# Side-chain replacements in a nanobody against nucleoside 2-deoxyribosyltransferase

The starting design is a 115-residue nanobody (VHH) modelled against nucleoside 2-deoxyribosyltransferase.

Target: MFLKFIKDFGLKKIVKKSLHNYKAATAPGKVVTVGVLLDETYFTQKEALIKELVSNGIQRSNIDTLSFKDAVKKGEVMDCCYYTRADISGAGVFQKDDVTAFMNKPFDLLISYYDVGKAPLELPTIKSQAKFKAGFATVDNRLNNFMIKSQAEKYKEFVAELFKYLKILNKI

Starting nanobody: EVQLVESGGGLVQAGESLRLSCAASGSTSEIFFMGWYRQPPGKQREGVAAIYSNGSLEYAESVKGRFAISKANAKNTVYLQMNSLRPEDTAVYYCKVVPGDKAYWGQGTQVTVSS

Computed backbone of the complex, before any changes:
Amino acid sequence: MFLKFIKDFGLKKIVKKSLHNYKAATAPGKVVTVGVLLDETYFTQKEALIKELVSNGIQRSNIDTLSFKDAVKKGEVMDCCYYTRADISGAGVFQKDDVTAFMNKPFDLLISYYDVGKAPLELPTIKSQAKFKAGFATVDNRLNNFMIKSQAEKYKEFVAELFKYLKILNKI
Amino acid sequence: EVQLVESGGGLVQAGESLRLSCAASGSTSEIFFMGWYRQPPGKQREGVAAIYSNGSLEYAESVKGRFAISKANAKNTVYLQMNSLRPEDTAVYYCKVVPGDKAYWGQGTQVTVSS
């Protein structure tokens, strides 16, 4: 408990400092490659969310996911890429190659799929090299280029609203 | 309804500068996007530059470092400063503004850059 508090406080400071000078520069272009950063500590509909993206015209092979989890249960079948708080150093360095590869990939679109701001999710959103970032309006508005007023459990509404505005913005 | 008034186009020589402006009026609460597109002769309309409601900026690679987008916060007006113009920048330039869930387009202004 006490050690977790100190680590979480330090990481929150790192995020606050990172946001101070953060400018999400982006370029016009069609969305082909999509990264999805999920908070699976409470969101349980990952595959349904991916299915909604596919049904809106994104090829499954162009979707990469990265999931934040509290823990991994013995015998749990996992997609490639997940991390826990233990994979982040006290200095905010990600200690898992899958996570750094995700952050360094220049996705056409990053979907930051969390409606509650947490430093372990905010930091990879900031560090991502994605060309366009979308997320929820309930988190810090500096994190994303585009914010949707919705809730994580309403993933169909989120995706519908996202693709409506991607069309309006000429990104699909 | 939103009305857009564009100005600032014209004919210039390569290397010169122009400044486009686009003023939005009417039902303009909570504009989340203001931007510029262009349609070169015989080509599809393409994005040039945009500013999002949180201040984040978007530039096409071909104009980065030469063009600058800005807005007048209280006036719902977006500007495009175009420096070091090249013949390939010749196009009809369109302002796009998105208040709420509808896109509004300006009438277009011709920019012609001669060599």

Numbering is sequential along each chain, with no antibody scheme. All structures and effects here come from computational predictions assessed at the interface, not from measurements.

CDR1 sets Phe32 against the target's Phe146, Tyr165 and Leu169, with Phe33 also on Leu169. CDR2 reaches the target's Phe132 and two loops, Ala24 to Pro28 and Asn141 to Asn145, while its Glu58 forms a salt bridge with target Lys171. CDR3 follows the target helix carrying Lys164, Tyr165 and Ile168.

Each mutant is built from and compared with the parent, meaning the best design so far.

## F32Y and S56L

With F32Y and S56L, predicted engagement of the target strengthens. Tyr32 keeps the phenylalanine's contacts. In CDR2, Ser56 touched target Ala24 and hydrogen-bonded to Asn145, whereas Leu56 lies against Tyr22, Asn144 and Asn145. The binder's Tyr52 also gains contact with target Asn145, and Leu57 with Ala25. Broader packing may outweigh the lost hydrogen bond, though neither replacement can be credited alone. Both carry forward.

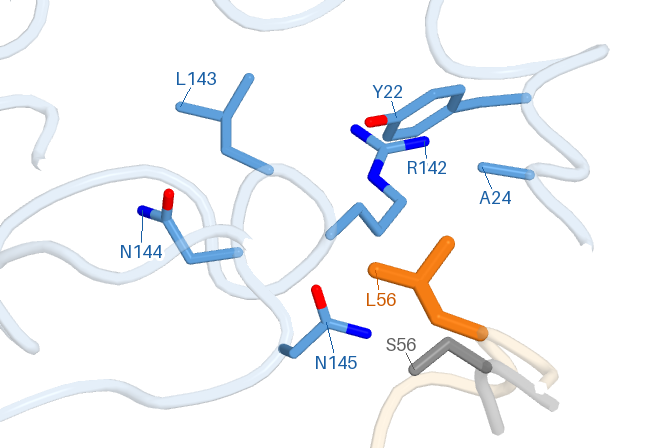
S56L near target Tyr22, Ala24, Asn144 and Asn145, with the old side chain gray, the new one orange and the target blue. Here and below, any dashes link polar atoms that lie close in one sampled model; only those that persist from model to model count as bonds in the text.

## F33Y

Carrying F33Y, the nanobody is probably a stronger binder than the parent. Either ring rests on target Leu169, so the differences lie elsewhere. Tyr32 gains a hydrogen bond to the target's Asn145 backbone, and framework Tyr37 bonds to the Leu169 backbone and leans on Asn170, while Leu57 loses Ala25. The added hydroxyl may subtly reseat the binder. F33Y stays.

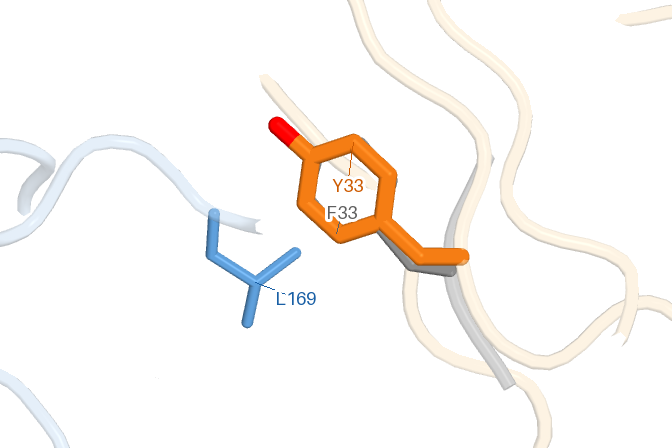
F33Y beside target Leu169.

## Y32Q

Y32Q yields a far looser binder in the prediction. Tyr32 bonded to the target's Asn145 backbone and nestled against Phe146, Tyr165 and Leu169, but the glutamine mutant cannot be placed reliably. Glutamine can hydrogen-bond too, so the likely loss is the flat ring that suits this hydrophobic patch. Tyr32 remains.

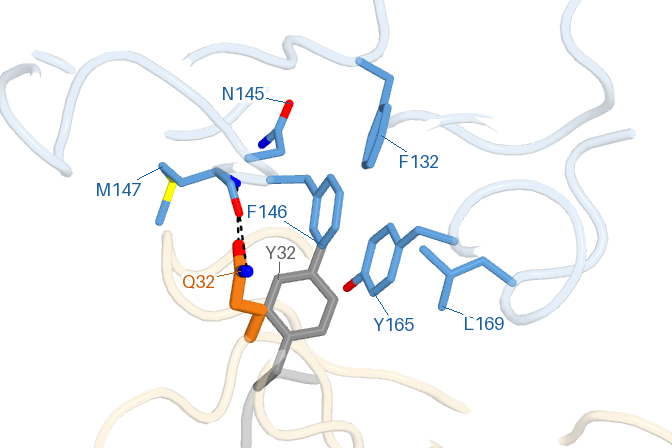
Y32Q among target Asn145, Phe146, Tyr165 and Leu169.

## L56D and Y59D

L56D with Y59D is predicted to reduce affinity sharply. Asp56 hydrogen-bonds to target Asn145 but gives up leucine's packing against Asn144 and Asn145. Asp59, also in CDR2, only grazes the target's Thr26 to Pro28, losing the main-chain bond Tyr59 made with Thr26. The binder's Leu57 also loses its bond to Thr26, and Tyr52 leaves Asn145, though Asn54 picks up Met147. CDR2 seems to loosen, and the pair is dropped.

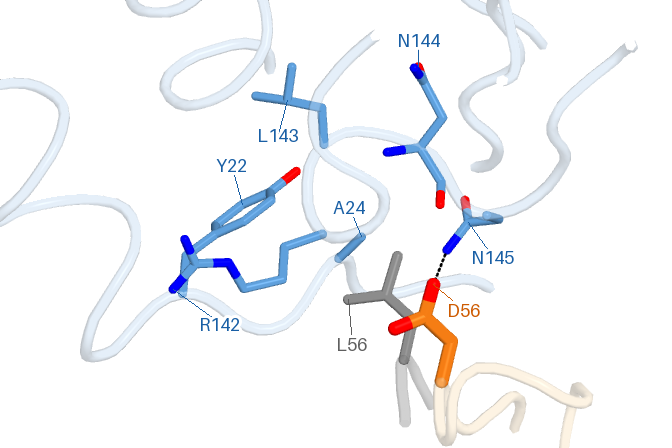
L56D near target Tyr22, Ala24, Asn144 and Asn145.

## Y52F and N54D

Modelled engagement falls steeply with Y52F and N54D. In the parent's CDR2, Tyr52 contacts target Phe132 and Asn145, and Asn54 hydrogen-bonds to the backbone of Asn141 and Asn144. The mutant has no trustworthy binding mode. Aspartate lacks asparagine's side-chain donor, which could matter here, but so could the missing tyrosine hydroxyl. Neither is kept.

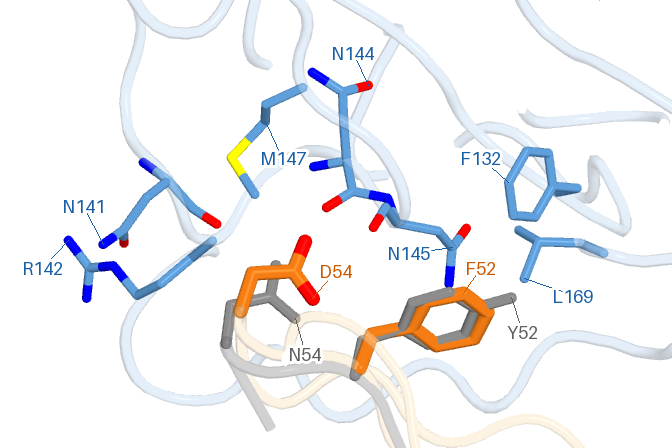
Y52F and N54D overlaid on the parent's pose, near target Phe132, Asn141, Asn144 and Asn145.

## A103G

With A103G, the nanobody is expected to bind more strongly than the parent. This CDR3 position hardly reaches target Ile168 as either residue. Framework Trp105 gains contact with target Asn170, while Asp101 loses its backbone hydrogen bond to Tyr165. Glycine's flexibility may let the loop settle differently, though the contacts don't clearly explain the gain. A103G joins the parent.

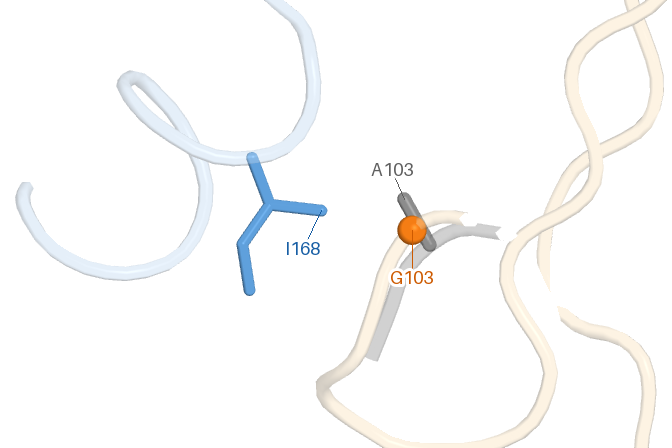
A103G beside target Ile168.

## Y59E

Y59E gives a binder computed to be about equivalent to the parent. Glu59 keeps the hydrogen bond to target Thr26. That bond runs between main chains, which may be why such a different side chain is tolerated. The parent retains Tyr59.

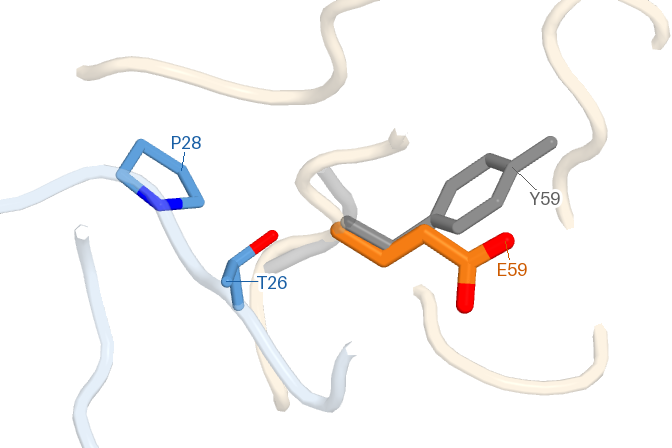
Y59E near target Thr26 and Pro28.

## L57Y and K96H

L57Y plus K96H is predicted to cut affinity heavily. In the parent, the backbone of CDR2's Leu57 bonds to target Thr26, and CDR3's Lys96 bonds to Asn170 and the Ile168 backbone. The mutant's placement is uncertain. Histidine lacks lysine's reach and tyrosine adds bulk, but their effects can't be separated. Both are discarded.

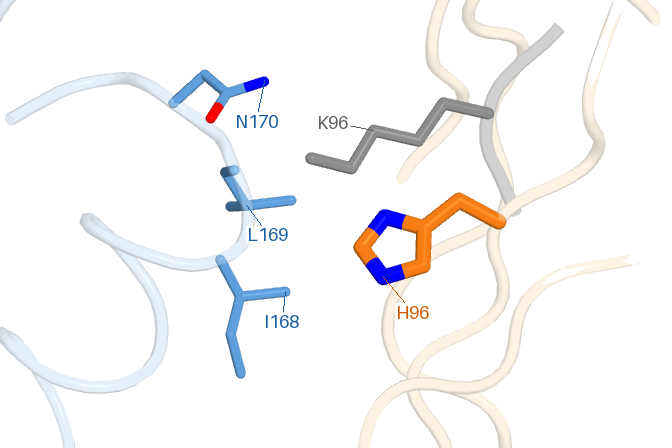
K96H near target Ile168, Leu169 and Asn170.

## K96N

Predicted engagement weakens greatly with K96N alone. No dependable complex emerges, so I can't say what becomes of lysine's bonds to target Ile168 and Asn170. The shorter, neutral asparagine may not substitute for lysine in this particular parent, which stays unchanged.

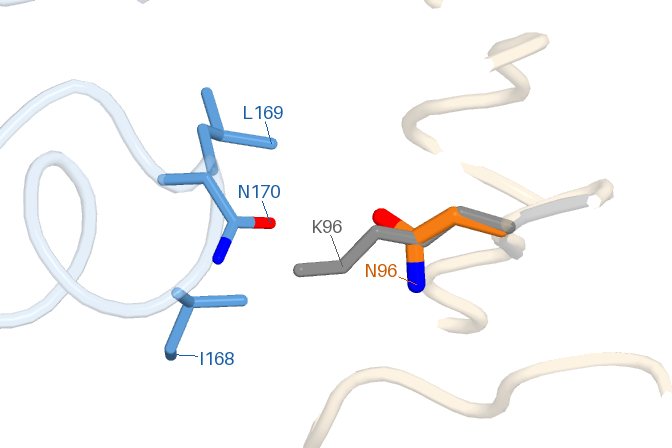
K96N overlaid on the parent's pose, near target Ile168, Leu169 and Asn170.

## K96I and D101F

Carrying K96I and D101F, the nanobody is probably a much weaker binder. Both CDR3 charges become hydrophobic residues. These can neither make Lys96's hydrogen bonds nor replace Asp101's salt bridge to target Lys164, and the model finds no convincing fit. Either loss could be responsible, and the pair is dropped.

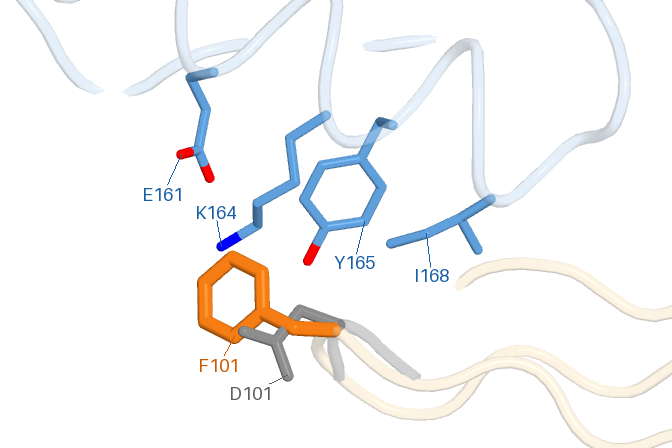
D101F overlaid on the parent's pose, near target Glu161, Lys164, Tyr165 and Ile168.

## Y59E and K96N

Applied together, Y59E and K96N yield a tighter predicted binder. Glu59 holds the main-chain bond to target Thr26. Asn96 keeps a hydrogen bond to target Asn170 but gives up the one to Ile168. Separately, on this same parent, Y59E made little difference and K96N fared far worse. The contacts don't explain the reversal, but it shows that single results needn't add up. Both carry forward.

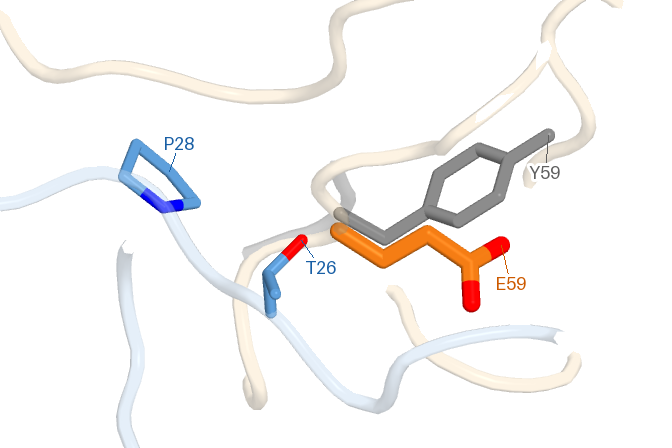
Y59E beside target Thr26 and Pro28.

## L56Y and D101V

L56Y with D101V is predicted to lower affinity greatly. Leu56 now fits against target Ala24, Asn144 and Asn145, and Asp101 pairs with Lys164. The mutant can't be positioned with confidence. Tyrosine may crowd the loops, and valine cannot form a salt bridge, so there are plausible causes at both sites. The parent stands.

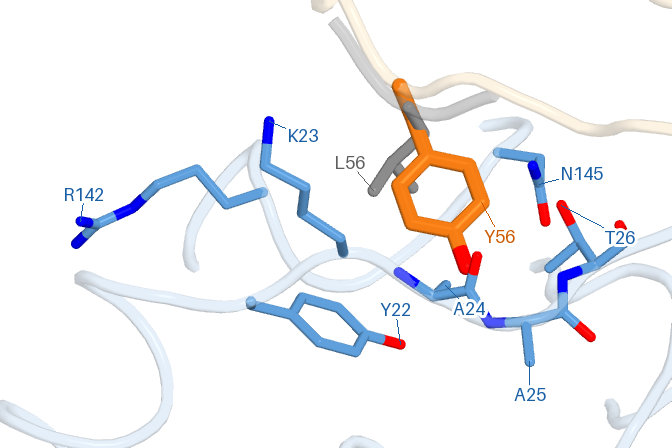
L56Y overlaid on the parent's pose, near target Tyr22, Ala24, Thr26 and Asn145.

## Y33N and N54S

Computed engagement drops sharply with Y33N and N54S, and the binding geometry is unresolved. Asparagine removes the ring that covered target Leu169. Serine may be too short to repeat Asn54's bonds to the target backbone at Asn141 and Asn144. Either could account for the result, and neither is kept.

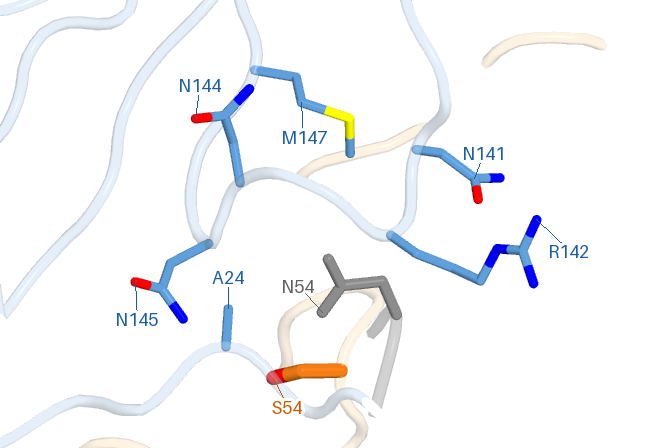
N54S near target Asn141, Arg142, Asn144 and Asn145.

## L56V

With L56V, the nanobody is expected to be a far weaker binder. Valine only brushes target Ala24 and Asn145, and leucine's contact with Asn144 is gone. Being hydrophobic is apparently not enough, since the shorter, beta-branched side chain seems unable to fill the space. Leu56 remains.

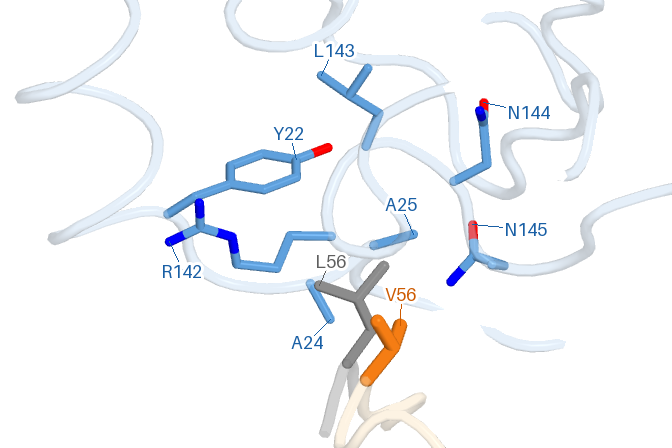
L56V near target Ala24, Asn144 and Asn145.

## D101W

D101W yields a much looser binder in the model, with no reliable placement. Tryptophan puts a bulky, uncharged ring where aspartate paired with target Lys164. This single replacement, like the phenylalanine and valine double mutants, suggests that the site prefers a small acidic residue. Asp101 stays.

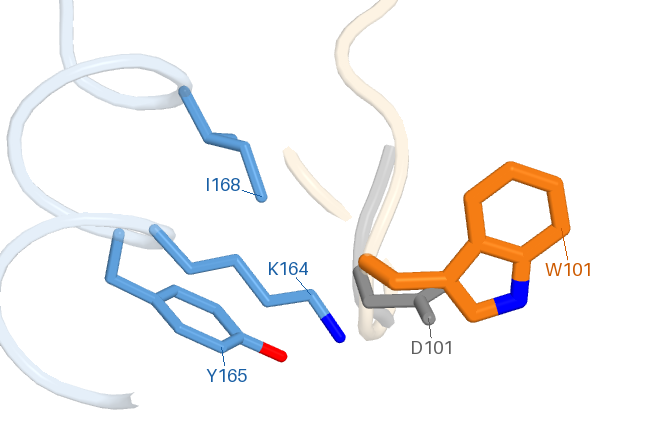
D101W overlaid on the parent's pose, near target Lys164, Tyr165 and Ile168.

## L56E

L56E is predicted to reduce affinity severely, leaving the mutant's orientation in doubt. Glutamate has the length that valine lacks, but it brings a charge to where leucine nestled against target Ala24, Asn144 and Asn145. Partly burying that charge is probably costly. It is not adopted.

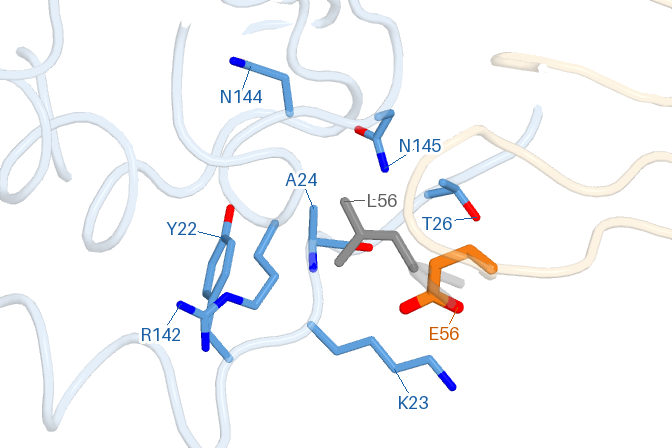
L56E near target Tyr22, Ala24, Asn144 and Asn145.

## N54L and L57W

Predicted engagement wanes dramatically with N54L and L57W, and no credible complex forms. Leucine's side chain cannot make Asn54's hydrogen bonds to target Asn141 and Asn144. Tryptophan's bulk may also disturb the backbone bond from position 57 to target Thr26. The effects are entangled, and the parent is kept.

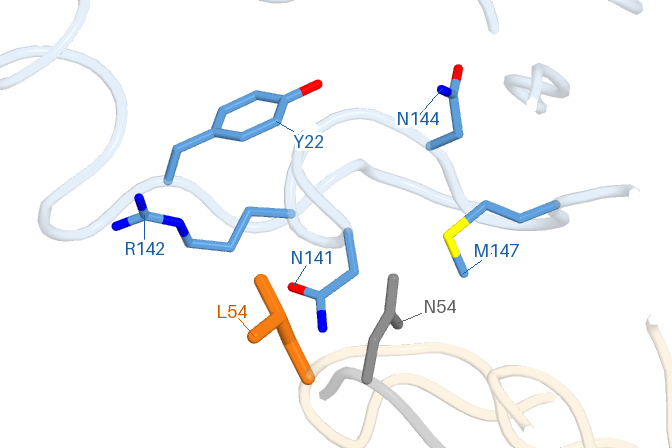
N54L near target Asn141, Arg142, Asn144 and Met147.

## The resulting design

The best design carries F32Y, F33Y, S56L, Y59E, K96N and A103G. It has a confidently modelled interface and is predicted to bind far better than the start.

Final nanobody: EVQLVESGGGLVQAGESLRLSCAASGSTSEIYYMGWYRQPPGKQREGVAAIYSNGLLEEAESVKGRFAISKANAKNTVYLQMNSLRPEDTAVYYCNVVPGDKGYWGQGTQVTVSS

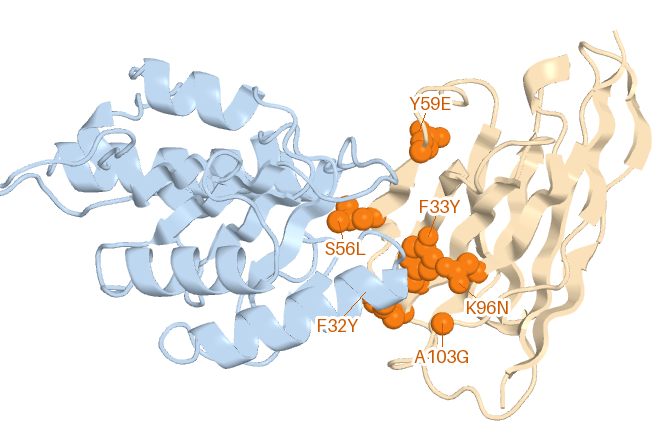
The final complex, with the target pale blue, the binder pale orange and side chains that differ from the start as orange spheres.

## What this target wants

The predictions favor aromatic rings at binder positions 32 and 33, tyrosine in the best design, over the target's hydrophobic patch at Phe146 and Leu169. At 56 they favor leucine, apparently for its reach and lack of charge.

CDR2 also holds the target loops through Asn54's hydrogen bonds and main-chain bonds from positions 57 and 59, with Tyr52 against target Phe132. Mutants altering 52, 54 or 57 all fared far worse, though each carried a second replacement.

Near the target helix, the models favor Asp101 opposite Lys164, glycine at 103, and a hydrogen-bonding residue at 96 facing Asn170. Asparagine helps there only alongside Glu59. The binder's Glu58 salt bridge and its Tyr37, Val98 and Trp105 contacts also contribute to the interface, but were never varied.

The replacements to avoid, on these predictions, are glutamine at 32, valine or an acidic residue at 56, and hydrophobic side chains at 101.